Editing an antibody against an IucA/IucC family protein

The target is a protein from Pseudomonadota that contains an IucA/IucC family C-terminal domain. The site is mostly helical, including His24, His64, Tyr65, Tyr83 and Arg87, and is bordered by strand residues such as Asp115, Met118 and Pro119.

Target sequence: MTPALDGARATRFSTFAPEPFAEHLDVVWLGMPDDAHDAPGRIVVPVSALPAHRDIVLDAMVGHYGGDPAQHARALMSQWSKYYFGRAAPAGVVAALTLGRPLDMTPERTFVALDAGMPAALYFPPDALGAP

Starting antibody variable domains: VH: QVQLQESGPGLVKPSQTLSLSCTVSGGSISSGTHIWSWIRQYPGKGLEWIGYIDSSGSTNYNPSLKSRITISQHTSENQFSLKLNSVTVADTAVYYCARAFQGFGYPGPLKIWGQGTMVTVSS VL: QSVLTQPPSASGSPGQSVTISCTGTSSDIGGYNYVSWYQHHPGKAPKLIISEGGFRMSGVPDRFSGSKSGNTASLTVSGLQAEDEAEYYCSSVAGSYSYVFGGGTKLTVL

Numbering is sequential along each chain. Antibody residues are marked heavy-chain or light-chain, and unmarked residues belong to the target. All structures and outcomes here are computed by a structure prediction model, and no binding has been measured. Each variant is compared with the template, the best design so far.

What happens when heavy-chain Gly32→Ser is paired with light-chain Gly53→Asp? The first glycine, in CDR-H1, grazes Asp115, while the second, in CDR-L2, has no steady target contact.

Prediction: binding is much weaker, and the model cannot place the antibody with confidence. There are no new contacts to interpret, and either edit could be responsible.

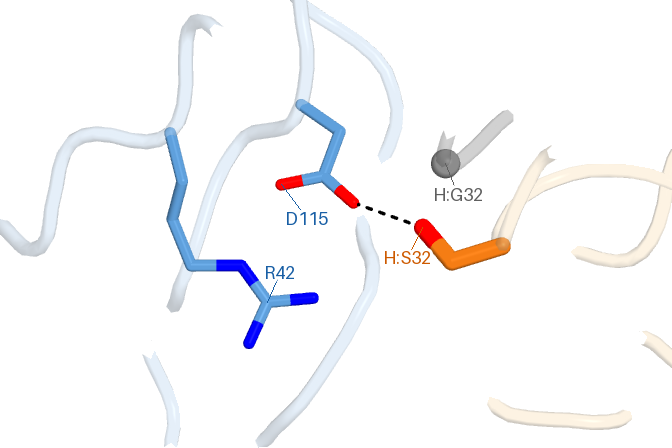
Heavy-chain Gly32→Ser with Arg42 and Asp115; close-ups show the old side chain in gray, the new one in orange and target residues in blue. Dashes in these pictures mark polar contacts in a single prediction; the text goes by what most predictions agree on, which may be fewer bonds.

What does light-chain Ser51→Ala do? This framework serine packs against Tyr65 and hydrogen-bonds to its backbone.

Prediction: the variant comes out far behind, with no reliable pose. Alanine is serine without the hydroxyl, so that hydrogen bond may help hold the light chain in place.

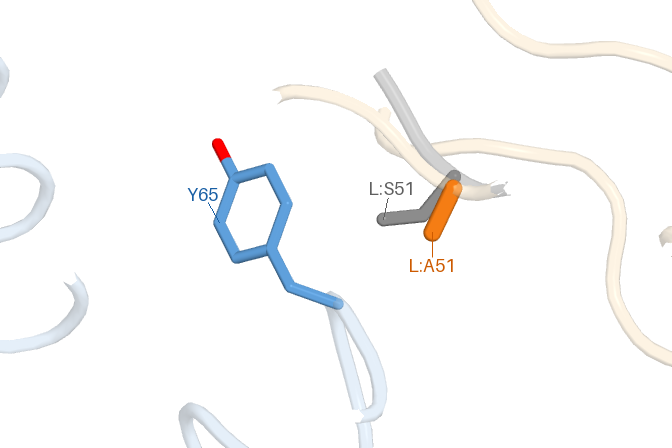
Light-chain Ser51→Ala with Tyr65, the variant laid onto the earlier design's pose.

How does heavy-chain Gly103→Phe fare? This CDR-H3 glycine only brushes Tyr83, Met118 and Pro119.

Prediction: the edit is expected to strengthen binding, and it enters the template. The ring packs against Met61, Tyr65, Trp80, Tyr83, Met118 and Pro119, probably filling a hydrophobic hollow that glycine leaves empty. The backbone of light-chain Gly95 also gains a hydrogen bond to His24.

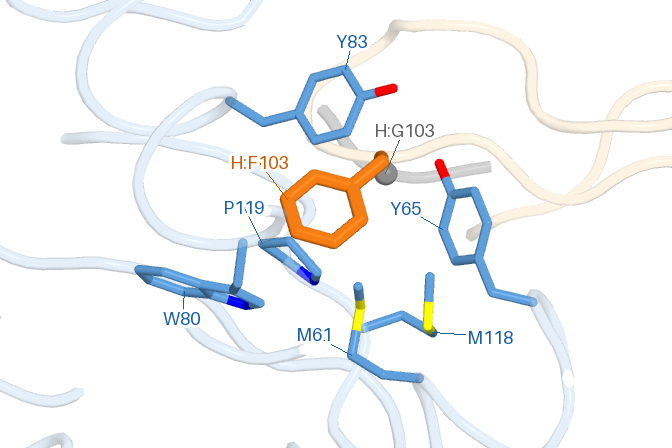
Heavy-chain Gly103→Phe with Met61, Tyr65, Trp80, Tyr83, Met118 and Pro119.

What about heavy-chain Gly32→Asn, at the glycine that grazes Asp115?

Prediction: modelled binding is weaker. Asparagine lies near Ala39, Arg42 and Asp115 but hardly engages them. The contacts do not explain the loss, though the loop may need a backbone shape that glycine adopts most easily.

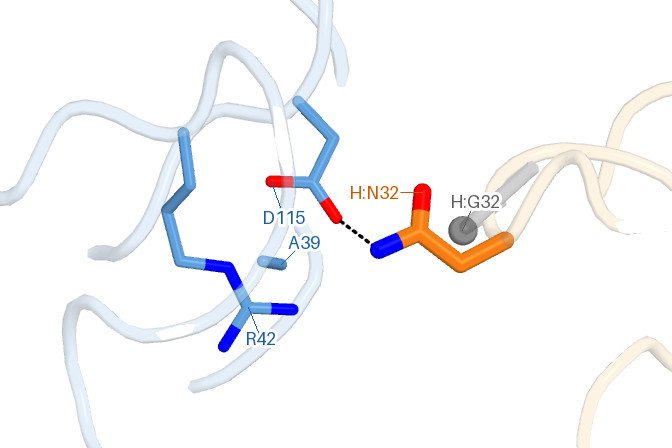
Heavy-chain Gly32→Asn with Ala39, Arg42 and Asp115.

What follows from heavy-chain Gln102→Tyr, where the CDR-H3 glutamine makes only glancing contact with Pro119?

Prediction: the edit is expected to impair binding severely. Tyrosine finds no steady partner. Heavy-chain Phe104 gains Ala120, but heavy-chain Phe101 loses Met118, and heavy-chain Phe103 trades Met61 and Trp80 for His64. The added ring seems to pull its neighbours out of position.

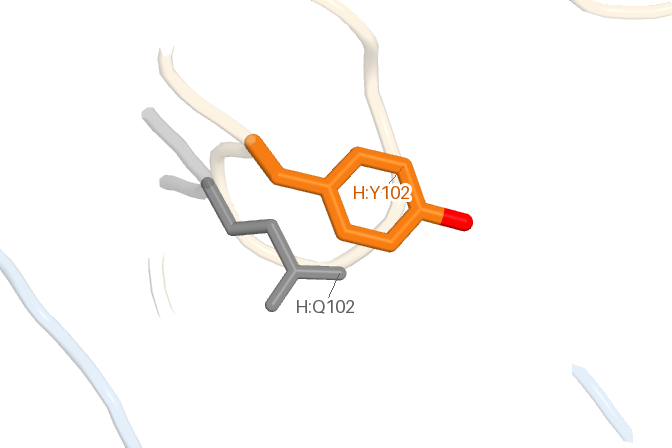
Heavy-chain Gln102→Tyr, with no target residue close enough to be drawn.

What is the effect of light-chain Gly53→Met? In the current template, this glycine just reaches Gln79.

Prediction: the variant comes out ahead and becomes the template. Methionine packs against Tyr65, Ala75, Leu76 and Gln79, and its flexible, nonpolar chain plausibly suits this helical surface. The gain comes even though light-chain Phe55 loses Ala75 and light-chain Gly95 gives up its bond to His24.

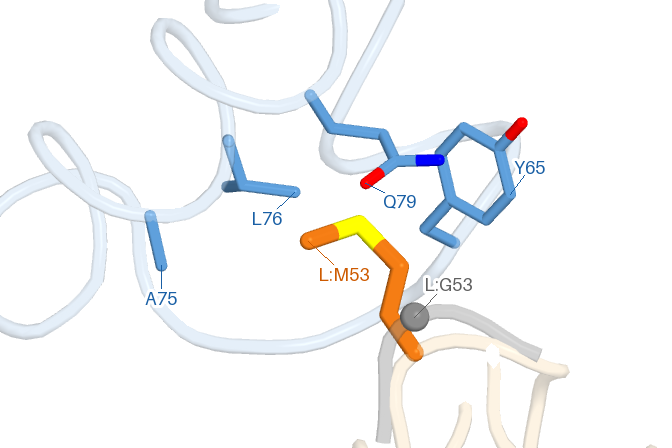
Light-chain Gly53→Met with Tyr65, Ala75, Leu76 and Gln79.

How does light-chain Ser51→Ile turn out, replacing the serine that packs on Tyr65 and bonds to its backbone?

Prediction: computed binding is far weaker, and no dependable pose emerges. Isoleucine is larger than alanine, but both lack the hydroxyl, so the lost hydrogen bond is the simplest shared explanation.

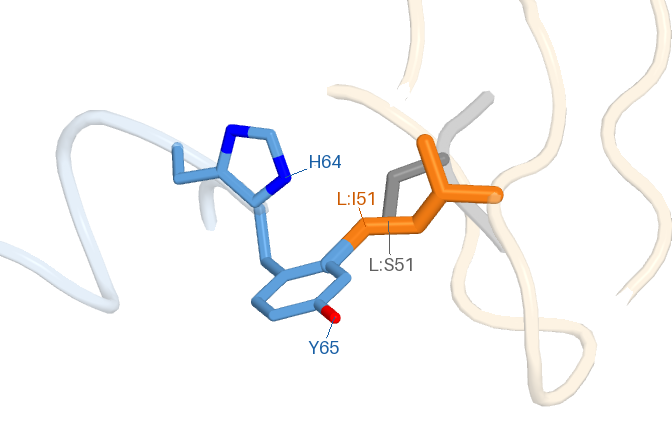
Light-chain Ser51→Ile with His64 and Tyr65.

What happens with heavy-chain Gly32→Arg, at the glycine lightly touching Asp115?

Prediction: the variant falls behind the template. The arginine brings its positive charge close to Arg42, and heavy-chain Phe104 loses its backbone-to-backbone hydrogen bond with Pro119. Repulsion may contribute, but neutral asparagine also falls behind, so losing glycine may itself be costly.

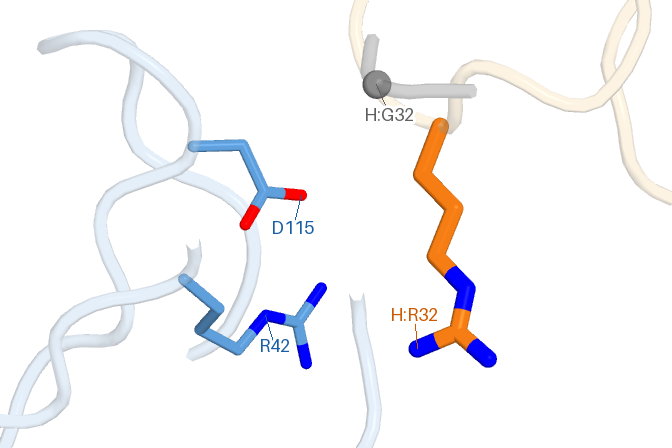
Heavy-chain Gly32→Arg with Arg42 and Asp115, the old binder laid onto the new pose.

What comes of combining heavy-chain Phe104→Gly with light-chain Tyr97→Asn? The phenylalanine packs against Val27, Trp80, Tyr83, Tyr84, Arg87, Val112, Pro119 and Ala121, and its backbone hydrogen-bonds to Arg87 and Pro119. The tyrosine, in CDR-L3, also hydrogen-bonds to Arg87.

Prediction: the pair is expected to weaken binding. The glycine only skims His24, Gly86 and Arg87, and the asparagine has no steady contact. The pose shifts, with heavy-chain Phe101 gaining Tyr83 and heavy-chain Phe103 losing Met61. Removing such a well-packed ring is a plausible cause, but the two edits cannot be separated here.

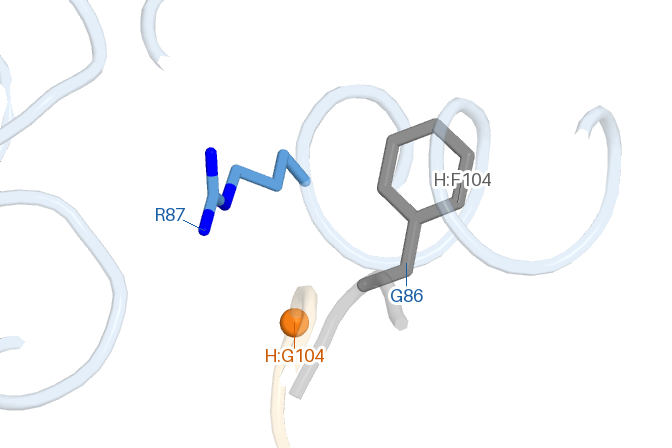
Heavy-chain Phe104→Gly with Gly86 and Arg87, the old binder laid onto the new pose.

What if heavy-chain Phe103→Tyr and light-chain Phe55→Tyr each add a hydroxyl? The first ring lies against Met61, Trp80, Tyr83, Met118 and Pro119, and the second against Gly66, Gly67, His72 and Leu76.

Prediction: the variant trails by a wide margin. Light-chain Tyr55 keeps its partners, whereas heavy-chain Tyr103 exchanges Met61, Trp80 and Pro119 for His64 and Tyr65. Heavy-chain Phe104 also loses Val112, and light-chain Met57 loses Gly66. The hollow may lack room for the hydroxyl, although neither edit is tested alone.

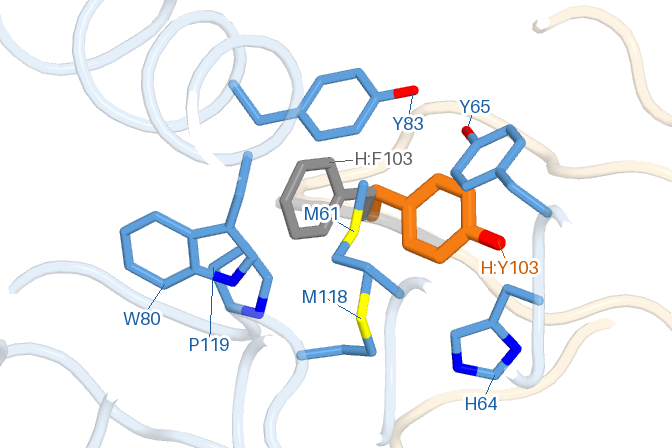
Heavy-chain Phe103→Tyr with Met61, His64, Tyr65, Trp80, Tyr83, Met118 and Pro119.

Where does light-chain Phe55→Met lead? The phenylalanine covers Gly66, Gly67, His72 and Leu76.

Prediction: computed binding is about the same, and the template stays. Methionine covers the same residues, which suggests that this patch needs nonpolar bulk but not necessarily a ring.

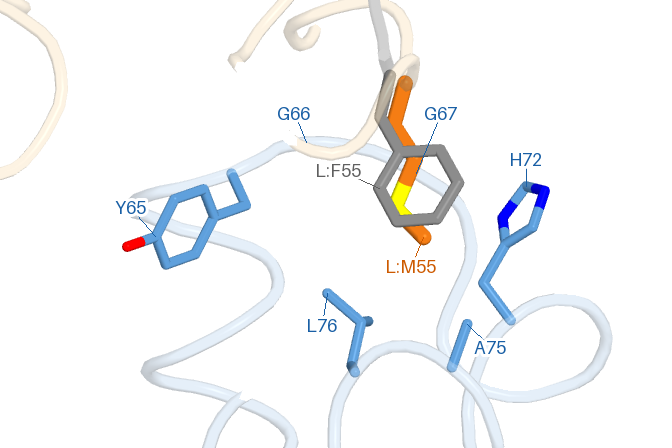
Light-chain Phe55→Met with Tyr65, Gly66, Gly67, His72, Ala75 and Leu76.

How do heavy-chain Phe101→Gln and heavy-chain Tyr106→Trp fare together? Within CDR-H3, the phenylalanine packs against His64 and Met118, and the tyrosine against Tyr83.

Prediction: modelled binding is much stronger, and both edits join the template. Glutamine keeps only Met118, while tryptophan both packs against Tyr83 and hydrogen-bonds to it. Heavy-chain Phe103 gains Gln79 and light-chain Tyr97 gains Glu23, though heavy-chain Phe104 loses Ala121. The loop may settle better as a whole, but neither edit can be credited alone.

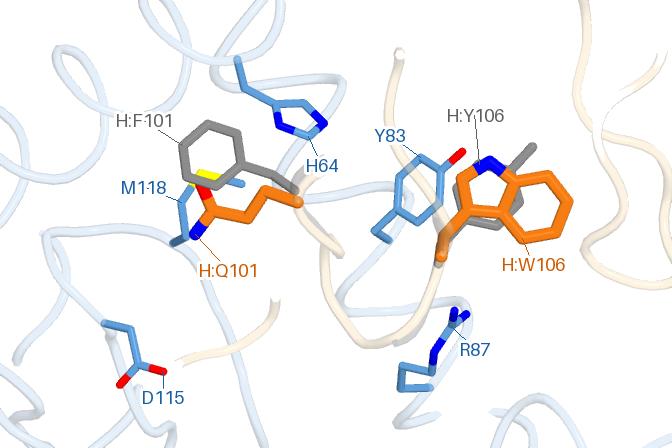
Heavy-chain Phe101→Gln and Tyr106→Trp with His64, Tyr83, Arg87, Asp115 and Met118.

What does light-chain Tyr97→Phe do? The tyrosine now rests on Glu23 and His24 and hydrogen-bonds to His24 and Arg87.

Prediction: the variant is roughly level with the template and is not kept. Phenylalanine preserves the packing without the hydrogen bonds. Those bonds apparently add little, perhaps because water can satisfy the same groups.

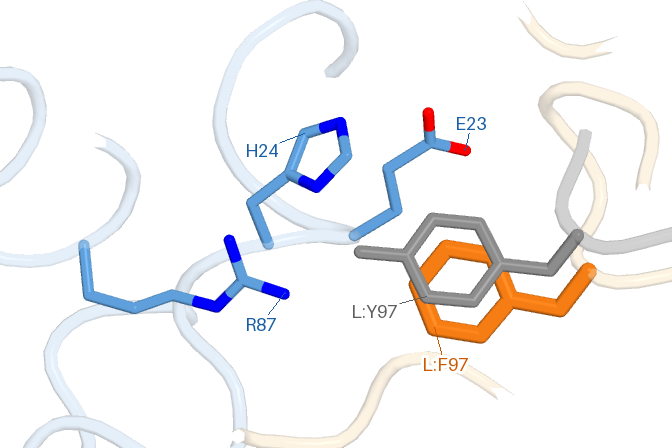
Light-chain Tyr97→Phe with Glu23, His24 and Arg87.

What about heavy-chain Trp106→Leu, replacing the ring that packs on and hydrogen-bonds to Tyr83?

Prediction: expected binding hardly changes, so tryptophan stays. Leucine packs on Tyr83 without the bond, and heavy-chain Thr33 gains Asp115. Nonpolar contact seems sufficient here, so the hydrogen bond is unlikely to explain the earlier gain.

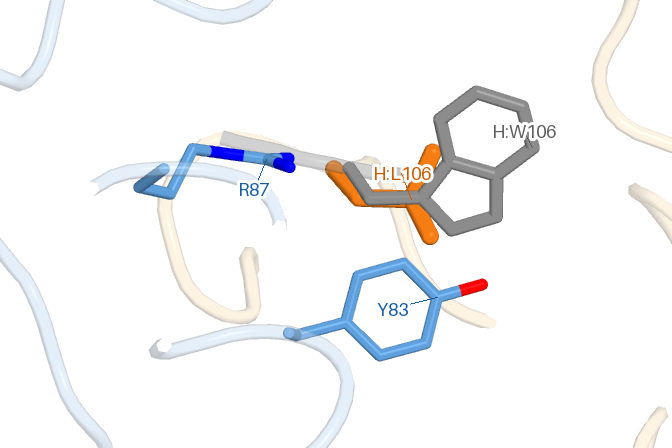
Heavy-chain Trp106→Leu with Tyr83 and Arg87.

What is the result of heavy-chain Phe103→Gln? The ring currently touches Met61, Tyr65, Gln79, Trp80, Tyr83, Met118 and Pro119.

Prediction: the two designs come out about even, and phenylalanine remains. Glutamine packs against Met61, Tyr83, Met118 and Pro119 and hydrogen-bonds to Tyr65, which may offset the lost packing. Heavy-chain Thr33 gains Asp115, and heavy-chain Phe104 regains Ala121. The hollow appears to accept a polar group that finds a partner.

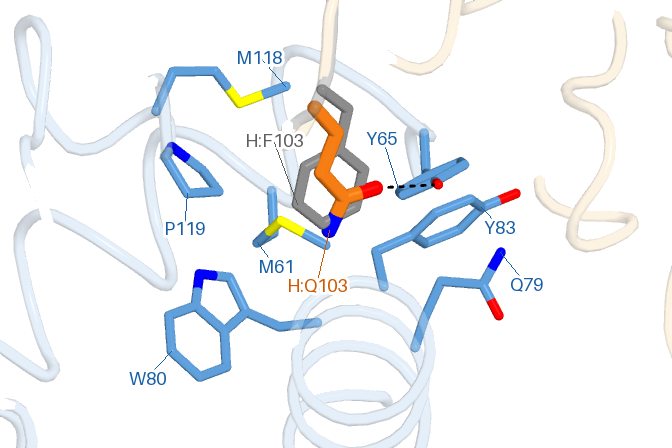
Heavy-chain Phe103→Gln with Met61, Tyr65, Gln79, Trp80, Tyr83, Met118 and Pro119.

And heavy-chain Phe103→Trp, in that same hollow between Met61, Trp80, Tyr83 and Met118?

Prediction: the edit is expected to weaken binding greatly. Tryptophan touches the same residues as phenylalanine, and heavy-chain Thr33 gains Asp115, so the contacts do not account for the drop. Crowding is one possibility, consistent with the result for the tyrosine variant.

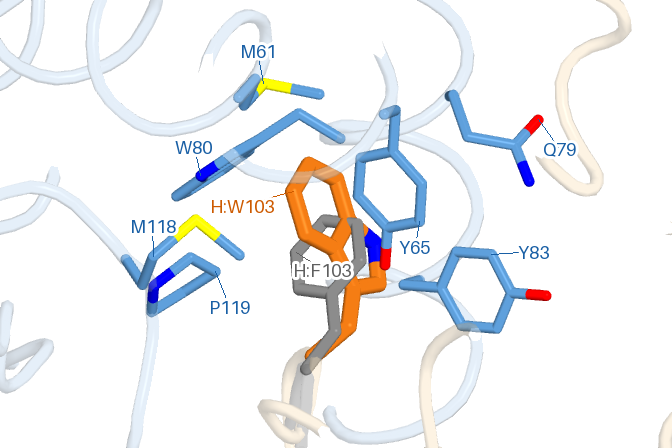
Heavy-chain Phe103→Trp with Met61, Tyr65, Gln79, Trp80, Tyr83, Met118 and Pro119.

What happens with heavy-chain Pro109→Thr, where the CDR-H3 proline packs against His64?

Prediction: the variant comes out behind. Threonine forms a backbone hydrogen bond to His64, and heavy-chain Phe104 gains Val27, Ala120 and Ala121. However, heavy-chain Phe103 loses Gln79, and both phenylalanines lose Trp80. Proline's rigidity probably helps keep the loop seated.

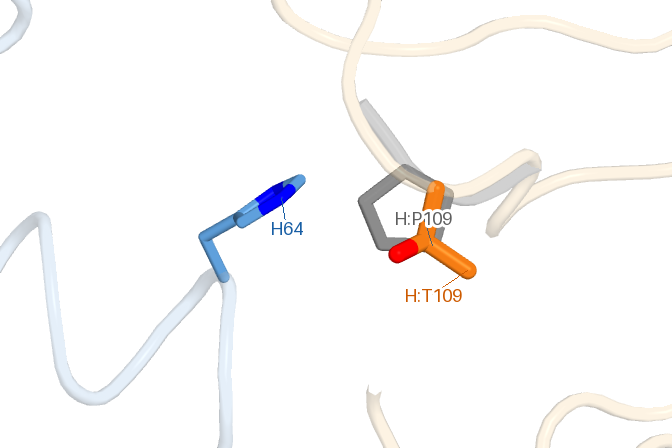
Heavy-chain Pro109→Thr with His64.

The best design overall carries heavy-chain Phe101→Gln, Gly103→Phe and Tyr106→Trp, together with light-chain Gly53→Met. Its interface is confidently modelled, and its predicted binding is much stronger than that of the starting antibody.

Final sequences: VH: QVQLQESGPGLVKPSQTLSLSCTVSGGSISSGTHIWSWIRQYPGKGLEWIGYIDSSGSTNYNPSLKSRITISQHTSENQFSLKLNSVTVADTAVYYCARAQQFFGWPGPLKIWGQGTMVTVSS VL: QSVLTQPPSASGSPGQSVTISCTGTSSDIGGYNYVSWYQHHPGKAPKLIISEMGFRMSGVPDRFSGSKSGNTASLTVSGLQAEDEAEYYCSSVAGSYSYVFGGGTKLTVL

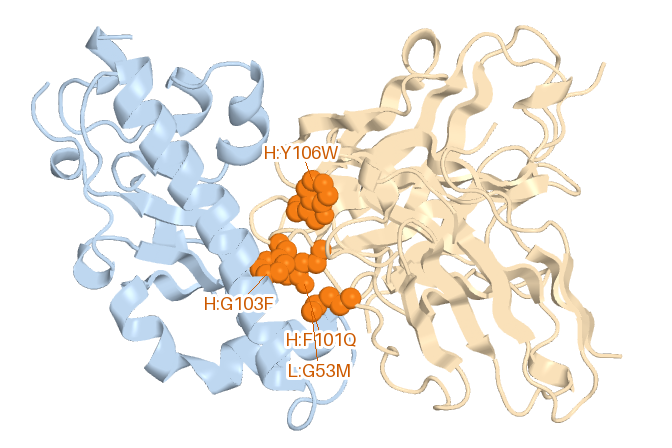
The whole final complex, with the target in pale blue, the antibody in pale orange and side chains that differ from the start as orange spheres.

So what does this target want from a binder? The predictions favor a CDR-H3 that fills the surface around Trp80, Tyr83 and Pro119. Heavy-chain position 103 takes phenylalanine or a hydrogen-bonding glutamine. Heavy-chain Phe104 packs alongside it, with backbone bonds to Arg87 and Pro119, although its removal is tested only in a pair. Heavy-chain Gln101 does well in combination with tryptophan or leucine at heavy-chain position 106, against Tyr83.

Around Tyr65, the predictions favor the hydroxyl of light-chain Ser51, methionine at light-chain position 53, and phenylalanine or methionine at light-chain position 55. Against Glu23 and His24, either tyrosine or phenylalanine serves at light-chain position 97.

The model argues against replacing light-chain Ser51 with a nonpolar residue, and against tyrosine at heavy-chain position 102 or tryptophan, and possibly tyrosine, at heavy-chain position 103. It also favors keeping heavy-chain Gly32 and Pro109, which touch little of the target but may preserve the shapes of their loops.